Interviewer: The target is a PIN domain-containing protein from the Microgenomates group, and the site is a mostly helical surface. Our binder is a nanobody, numbered sequentially.

Target: MDRVVLDTDTLIDYSKGYAPWIDTAMQTGSIRPVLPTIVIAEFFASKTLDDPYEIEVADRTFALFDRQDLTEPIAKTLGGLLRHKTYPVGAGTADLIIAATALSLQAPLATRNTAHFRSIPGLAFFPKVLP

Starting binder: QVQLQESGGGLVQPGGSLRLSCAASGFTVSDFAMGWFRQAPGKEREFVAASMSVGGRTNYADSVKGRFTISTDNAKNTVYLQMNSLNSGDTAVYYCAARMNLMLPLDDIGTYSYWGQGTQVTVSS

The predicted pose of the binder on its target:
Amino acid sequence: MDRVVLDTDTLIDYSKGYAPWIDTAMQTGSIRPVLPTIVIAEFFASKTLDDPYEIEVADRTFALFDRQDLTEPIAKTLGGLLRHKTYPVGAGTADLIIAATALSLQAPLATRNTAHFRSIPGLAFFPKVLP
Amino acid sequence: QVQLQESGGGLVQPGGSLRLSCAASGFTVSDFAMGWFRQAPGKEREFVAASMSVGGRTNYADSVKGRFTISTDNAKNTVYLQMNSLNSGDTAVYYCAARMNLMLPLDDIGTYSYWGQGTQVTVSS
């Protein structure tokens, strides 16, 4: 089963109906979307989640995904990125945690901003870019 | 494989009642947004009713409020549409629909991914 790590923009797109491939992937079992829990933190920073009903809907939605906490192995991978400074200038902590999650799971990252992550060695992208 | 199977359509007199059923397989109805839509001859498919288990949320088209009730039986993985006080404007093919995305408006036909084959409801004088 191929896993794909979602970034925050991808989850926001899904919430707005712009990423229907996620529903298809979960129903067919062709790809298993993975939601890093740091992405949940960024999504909850949205003002649209002040309403208790919106929070409950979001929580139910997150329960559909394979959620991935920042584990010790992922933290060590993140530490390697920070030590070698192999990330783009201005990359935020959340972006680096998301990238480290994808690297540690050996799974591609689904993002609209591949240029932002391109400098990170070994990071693959979904959909796959062919030569 | 996701499948939706409607049943319970038929011929009914004005003022009568019918209960439509939508048996689901390949997913759990309580995890999805479930909806009923209808299409009269020569018209576009239109929203009738929808529900999701989260928050017990339901939505009804204005033309059916107070007459139609959407409900679920989780043990049978089945969604129902109880239709009362039927009139000729209710004649249509009725479709059950489902989508996994819970964060989109319930009445937006374009967001539903899975559809049944439809069941004919005819209200004749």

Designer: All the structures and binding effects we discuss are computed rather than measured.

Interviewer: Binder Leu104, in CDR3, rests against target Lys16 and Gly17. Is the Leu104Gln variant predicted to bind more strongly or more weakly?

Designer: More weakly, so Leu104 stays. The variant has no reliable pose; perhaps glutamine is too polar here.

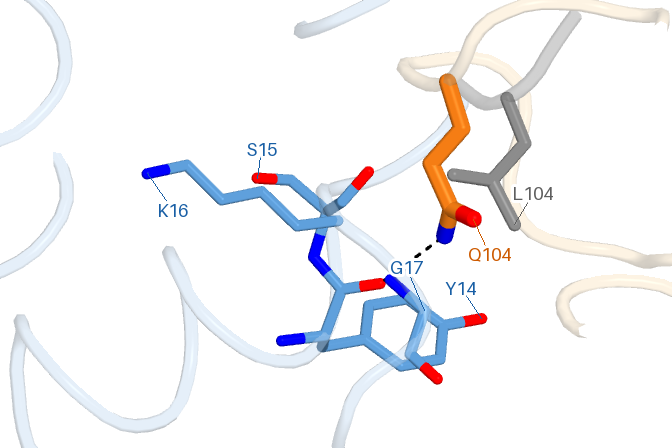
Leu104Gln near target Tyr14, Ser15, Lys16 and Gly17, with the old side chain gray, the new orange and the target's residues blue. The close-ups each come from a single predicted structure, whose polar contacts are dashed; a bond that most other predictions lack is treated as absent in the text.

Interviewer: Nearby Leu102 lies against target Arg60. Does Leu102Phe enhance predicted binding?

Designer: No, it diminishes it. The placement is uncertain, but a rigid ring may fit less well than branched leucine.

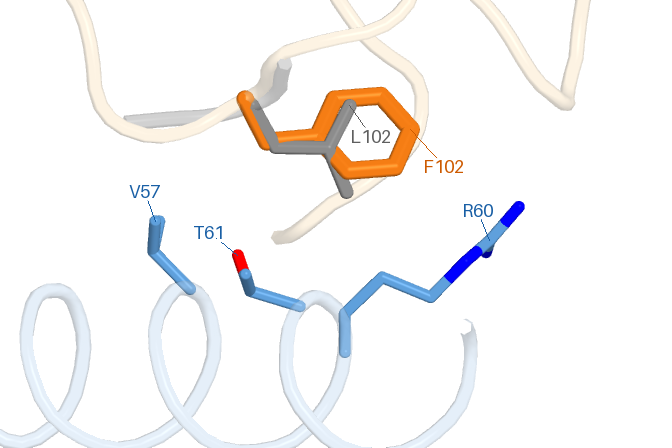
Leu102Phe beside target Val57, Arg60 and Thr61.

Interviewer: In CDR2, Gly55's backbone hydrogen-bonds to target Glu56. Say we introduce Gly55Phe. Gain, loss or no real change?

Designer: A predicted loss, with no dependable pose. The loop may need glycine's small size or backbone freedom.

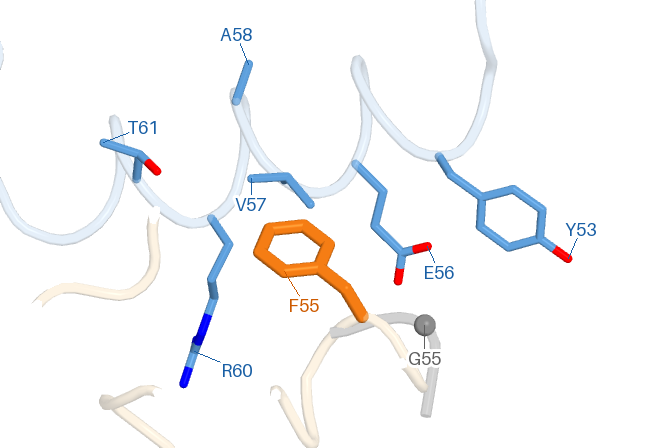
Gly55Phe laid onto the earlier pose, near target Tyr53, Glu56 and Val57.

Interviewer: Ser113 in CDR3 has no steady target contact. Does Ser113Gly improve the binder?

Designer: It appears so: predicted binding is far better, and this becomes the working design. Gly113's backbone hydrogen-bonds to target Gln27, and Leu102's to target Thr61. Binder Met100 gains target Phe65, and Met103 gains target Phe62. Glycine may let the whole loop settle better.

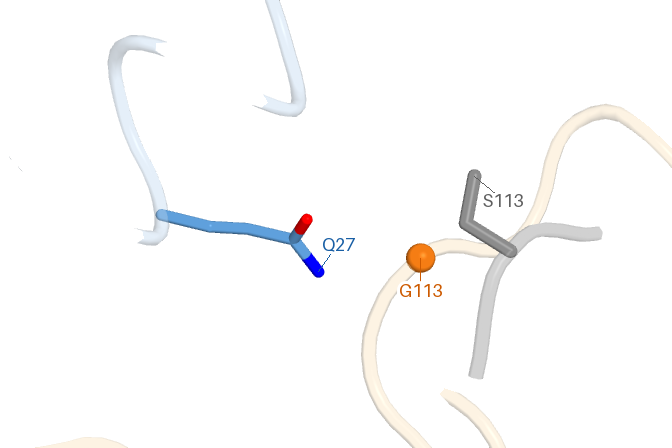
Ser113Gly beside target Gln27.

Interviewer: Val54 in CDR2 touches target Tyr53, Glu56, Val57 and Arg60. Met103 in CDR3 nestles among target Tyr14, Ser15, Val57, Ala58, Thr61 and Phe62. Stronger or weaker with Val54Gln and Met103Trp?

Designer: Far weaker in the prediction, with no trustworthy pose. Tryptophan may overfill the pocket, or glutamine spoil nonpolar packing; this trial cannot separate them.

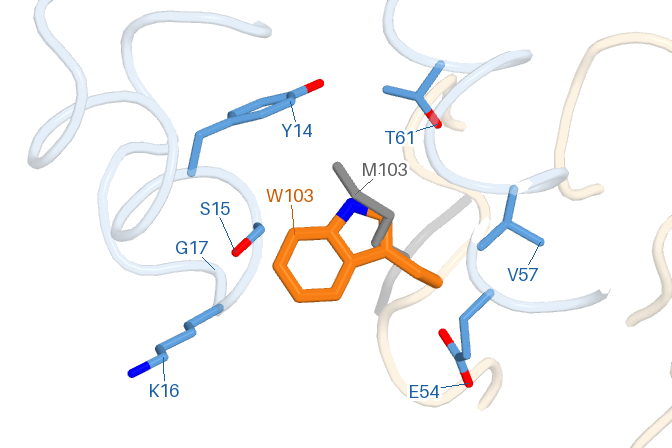
Met103Trp laid onto the earlier pose, near target Tyr14, Val57 and Thr61.

Interviewer: Phe32 in CDR1 contacts target Leu64, while Met52 in CDR2 grazes target Tyr53 and Val57. Do Phe32Tyr and Met52Ile enhance binding?

Designer: Yes, computed binding is enhanced, and both join the working design. Their contacts stay the same, explaining neither the gain nor which substitution supplies it.

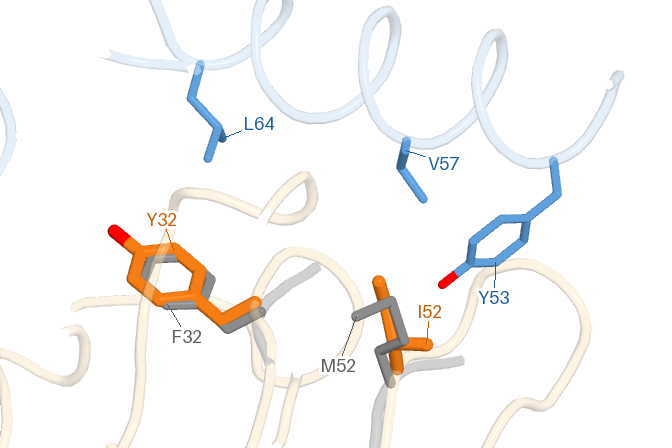
Met52Ile and Phe32Tyr with target Tyr53, Val57 and Leu64.

Interviewer: In CDR3, Leu104 meets target Lys16 and Gly17, and Thr111 brushes target Asp23. Say we combine Leu104Tyr and Thr111Ser. Gain, loss or neither?

Designer: A large predicted loss. Tyr104 keeps those neighbours, and Ser111 skims target Pro20 and Asp23. Binder Met103 trades target Tyr14 for Phe43, suggesting that one or both substitutions shift the loop.

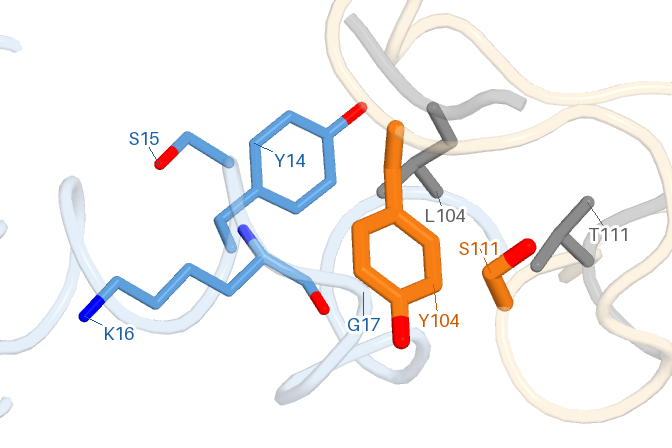
Leu104Tyr and Thr111Ser with target Tyr14 through Gly17.

Interviewer: Also in CDR3, Met100 sits against target Met26, Leu64 and Phe65, and Gly113 now only grazes target Gln27. Is the binder improved by Met100Trp with Gly113His?

Designer: It appears not; modelled binding worsens greatly. Trp100 hydrogen-bonds to target Tyr14 and Asp23 but loses Phe65. His113 touches target Asp23 and bonds through its backbone to Gln27. These additions may not repay the lost flexibility or nonpolar fit.

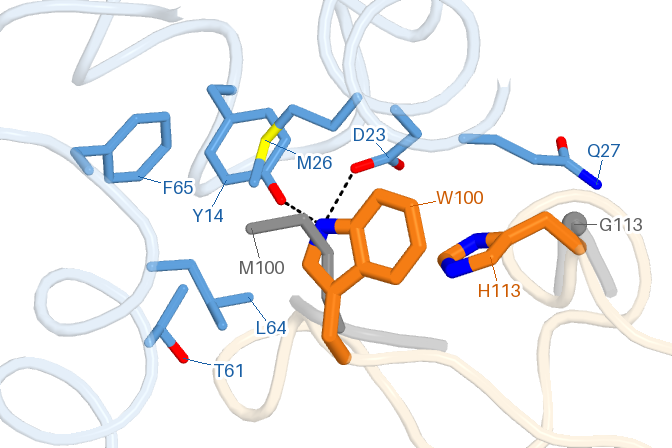
Met100Trp and Gly113His near target Tyr14, Asp23, Gln27 and Phe65.

Interviewer: Gly56 in CDR2 makes no consistent target contact. Is Gly56Asp stronger or weaker than the working design?

Designer: Neither; it is predicted to be about on par, so Gly56 stays. Aspartate finds no steady partner either. Binder Asp31 loses its salt bridge to target Arg60, suggesting that this pairing is dispensable.

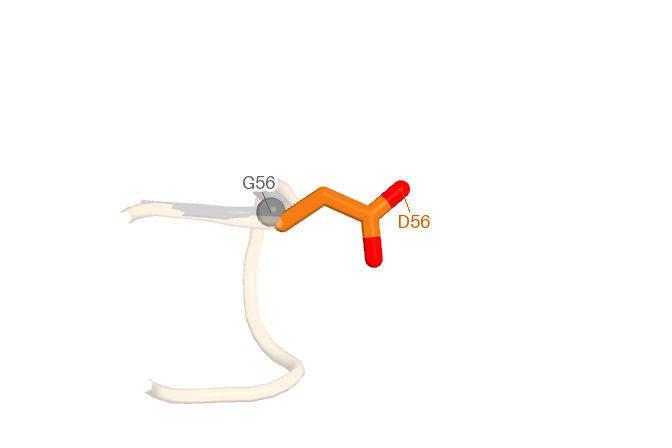
Gly56Asp, with no target residue close enough to draw.

Interviewer: Next along the binder, Arg57 leans on target Tyr53. Does Arg57Trp enhance binding?

Designer: No, predicted binding is sharply diminished. Trp57 contacts target Pro52, Tyr53 and Glu56, but binder Ser53 loses its hydrogen bond to target Arg60, and binder Val54 loses target Tyr53 and Val57. The bulky ring may displace its neighbours.

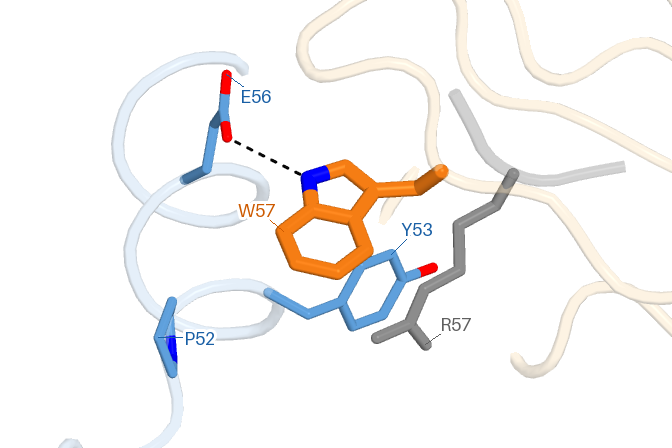
Arg57Trp beside target Pro52, Tyr53 and Glu56.

Interviewer: Suppose that same contact with target Tyr53 gets Arg57Glu instead. Gain, loss or no change?

Designer: A large computed loss. The pose is unresolved, though a negative charge may be unwelcome near target Glu56.

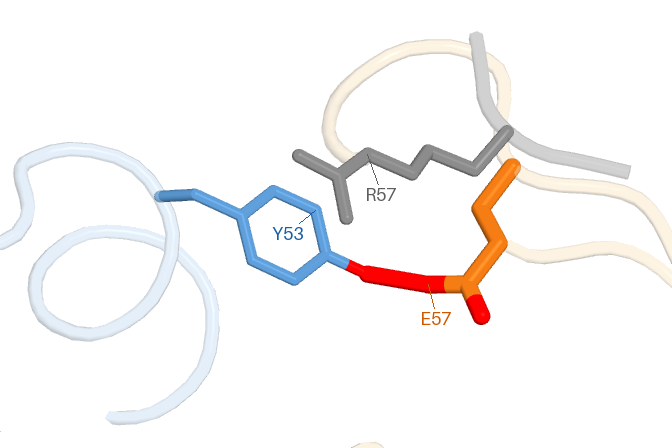
Arg57Glu beside target Tyr53.

Interviewer: In CDR1, Ser30's backbone hydrogen-bonds to target Arg60. Binder Leu102 touches target Val57 and Arg60, with its backbone bonded to Thr61. Do Ser30Gly and Leu102Phe improve things?

Designer: It appears not; predicted binding is much worse, without a reliable pose. Leu102Phe already hurts alone, making it a likely contributor, while Ser30Gly's share is unknown.

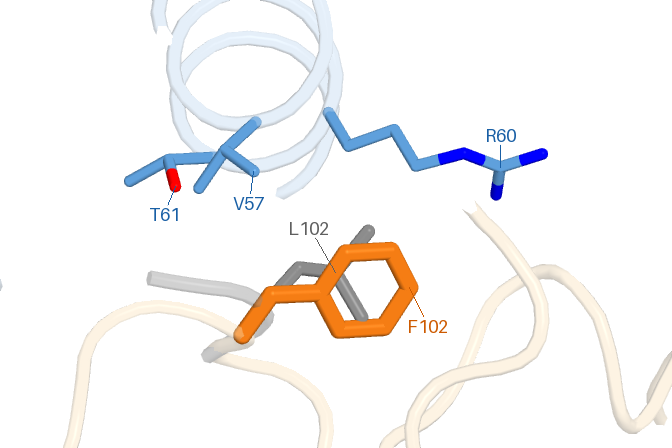
Leu102Phe with target Val57, Arg60 and Thr61.

Interviewer: With Leu102 still against target Val57, Arg60 and Thr61, is Leu102Tyr stronger or weaker?

Designer: Far weaker, by prediction. Its contacts are uncertain, but tyrosine and phenylalanine together suggest that this space suits aromatic rings poorly.

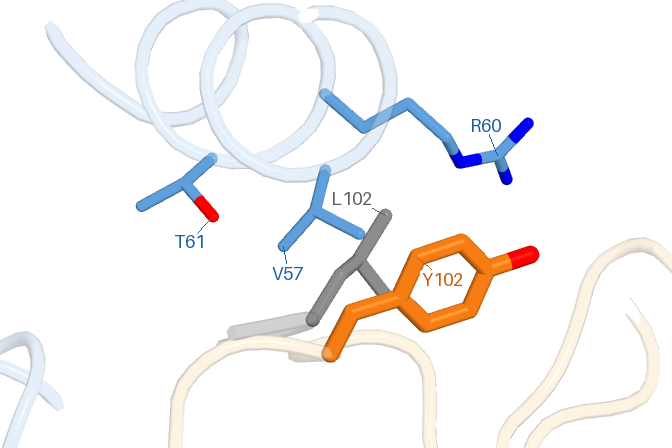
Leu102Tyr with target Val57, Arg60 and Thr61.

Interviewer: Tyr114 in CDR3 rests on target Gln27. Is binding enhanced by Tyr114Leu?

Designer: Yes, the prediction is enhanced binding, and Leu114 enters the working design. It has no steady target contact, but binder Met100 now reaches target Asp23. The benefit may be indirect, through how the loop sits.

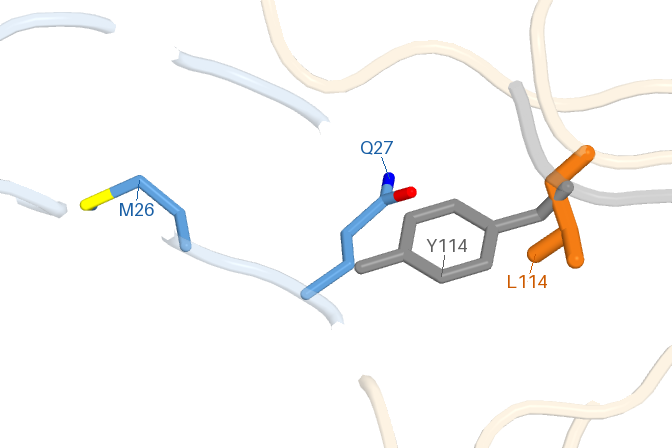
Tyr114Leu near target Met26 and Gln27.

Interviewer: Binder Val54 and Leu102 both touch target Val57 and Arg60, among other residues. Say we engineer in Val54Asn and Leu102Arg. Gain, loss or neither?

Designer: A large predicted loss, with no settled pose. Both replace nonpolar side chains with polar ones, and the new arginine may repel target Arg60.

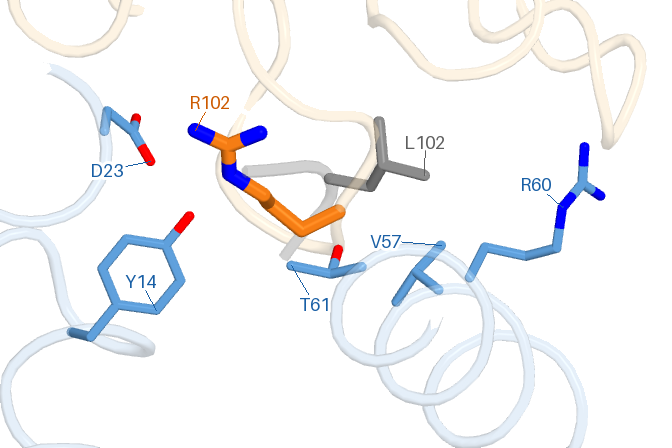
Leu102Arg laid onto the earlier pose, near target Val57, Arg60 and Thr61.

Interviewer: Asp31 in CDR1 now lies against target Leu64. Is Asp31Met an improvement?

Designer: It appears not; computed binding worsens. Methionine also touches target Leu64, so the contacts don't explain the drop.

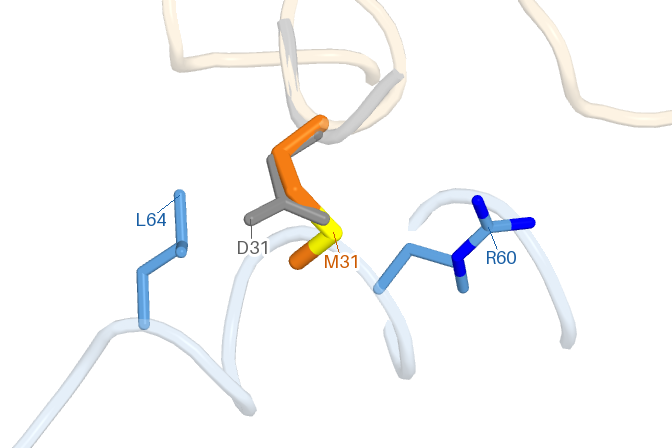
Asp31Met near target Arg60 and Leu64.

Interviewer: Ser53 in CDR2 hydrogen-bonds to target Arg60, and binder Leu104 covers target Lys16 and Gly17. Stronger or weaker with Ser53Asp and Leu104Lys?

Designer: Predicted to be much weaker. Asp53 forms a salt bridge with target Arg60, while Lys104 touches target Ser15 and Lys16, hydrogen-bonding to the latter's backbone. However, binder Met103 loses target Tyr14. That, and the cost of stripping water from charged groups, may outweigh the new bonds.

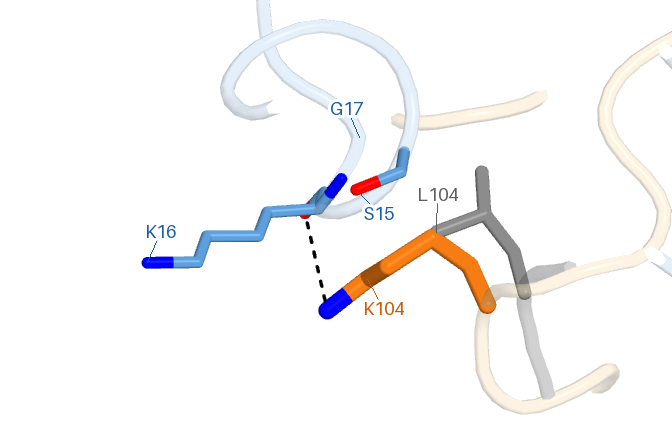
Leu104Lys beside target Ser15, Lys16 and Gly17.

Interviewer: Binder Leu102 still meets target Val57, Arg60 and Thr61, and Leu104 meets target Lys16 and Gly17. Does Leu102Lys with Leu104Gln enhance binding?

Designer: No, expected binding is greatly diminished, and no clear pose emerges. Leu104Gln is unfavorable alone, and lysine near target Arg60 may add repulsion.

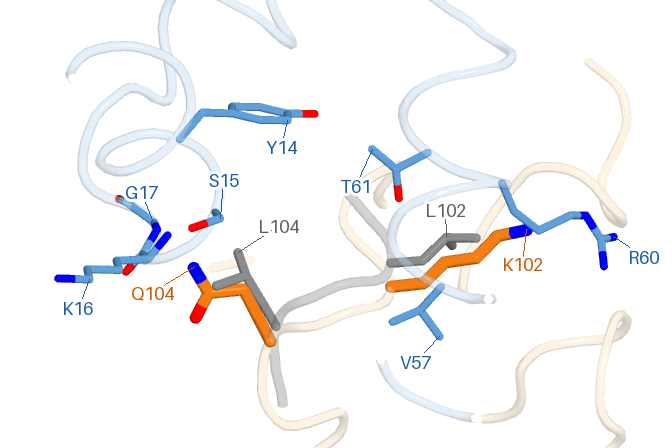
Leu102Lys and Leu104Gln laid onto the earlier pose, near target Lys16, Gly17, Val57 and Arg60.

Interviewer: Which design is best overall?

Designer: The one carrying Phe32Tyr, Met52Ile, Ser113Gly and Tyr114Leu. It is predicted to bind far better than the start, with a confidently modelled interface.

Final binder: QVQLQESGGGLVQPGGSLRLSCAASGFTVSDYAMGWFRQAPGKEREFVAASISVGGRTNYADSVKGRFTISTDNAKNTVYLQMNSLNSGDTAVYYCAARMNLMLPLDDIGTYGLWGQGTQVTVSS

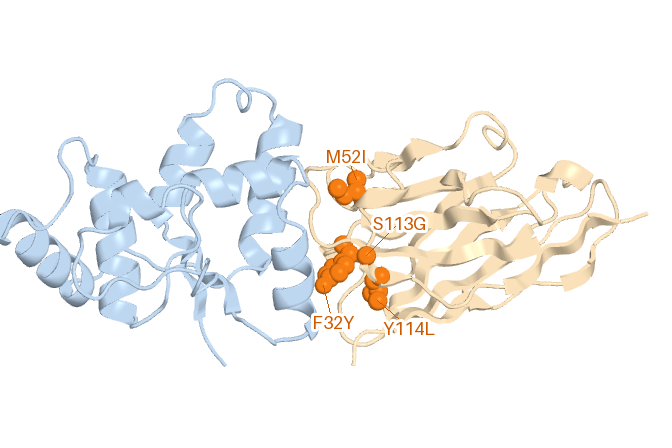
The final complex, with the target pale blue, the binder pale orange and side chains that differ from the start as orange spheres.

Interviewer: What does this target want from a binder?

Designer: The predictions favor a nonpolar, nonaromatic stretch of CDR3: flexible Met100 against target Met26, Leu64 and Phe65; Leu102 against target Val57 and Arg60; Met103 between target Tyr14 and Phe62; and Leu104 over target Lys16 and Gly17. Among them, polar Asn101 hydrogen-bonds to target Tyr14's backbone. In CDR2, they favor Ser53 bonding to target Arg60, compact Val54, Gly55, and Arg57 against target Tyr53, while CDR1's Asp31 and Tyr32 meet target Leu64. The evidence for binder Ser53, Val54, Met100 and Met103 rests on contacts and paired substitutions only.

The predicted gains come from the edges: Gly113, Leu114, and Tyr32 together with Ile52. At the central contacts, the predictions favor avoiding bulky rings and new polar or charged groups, even where these add a hydrogen bond or salt bridge.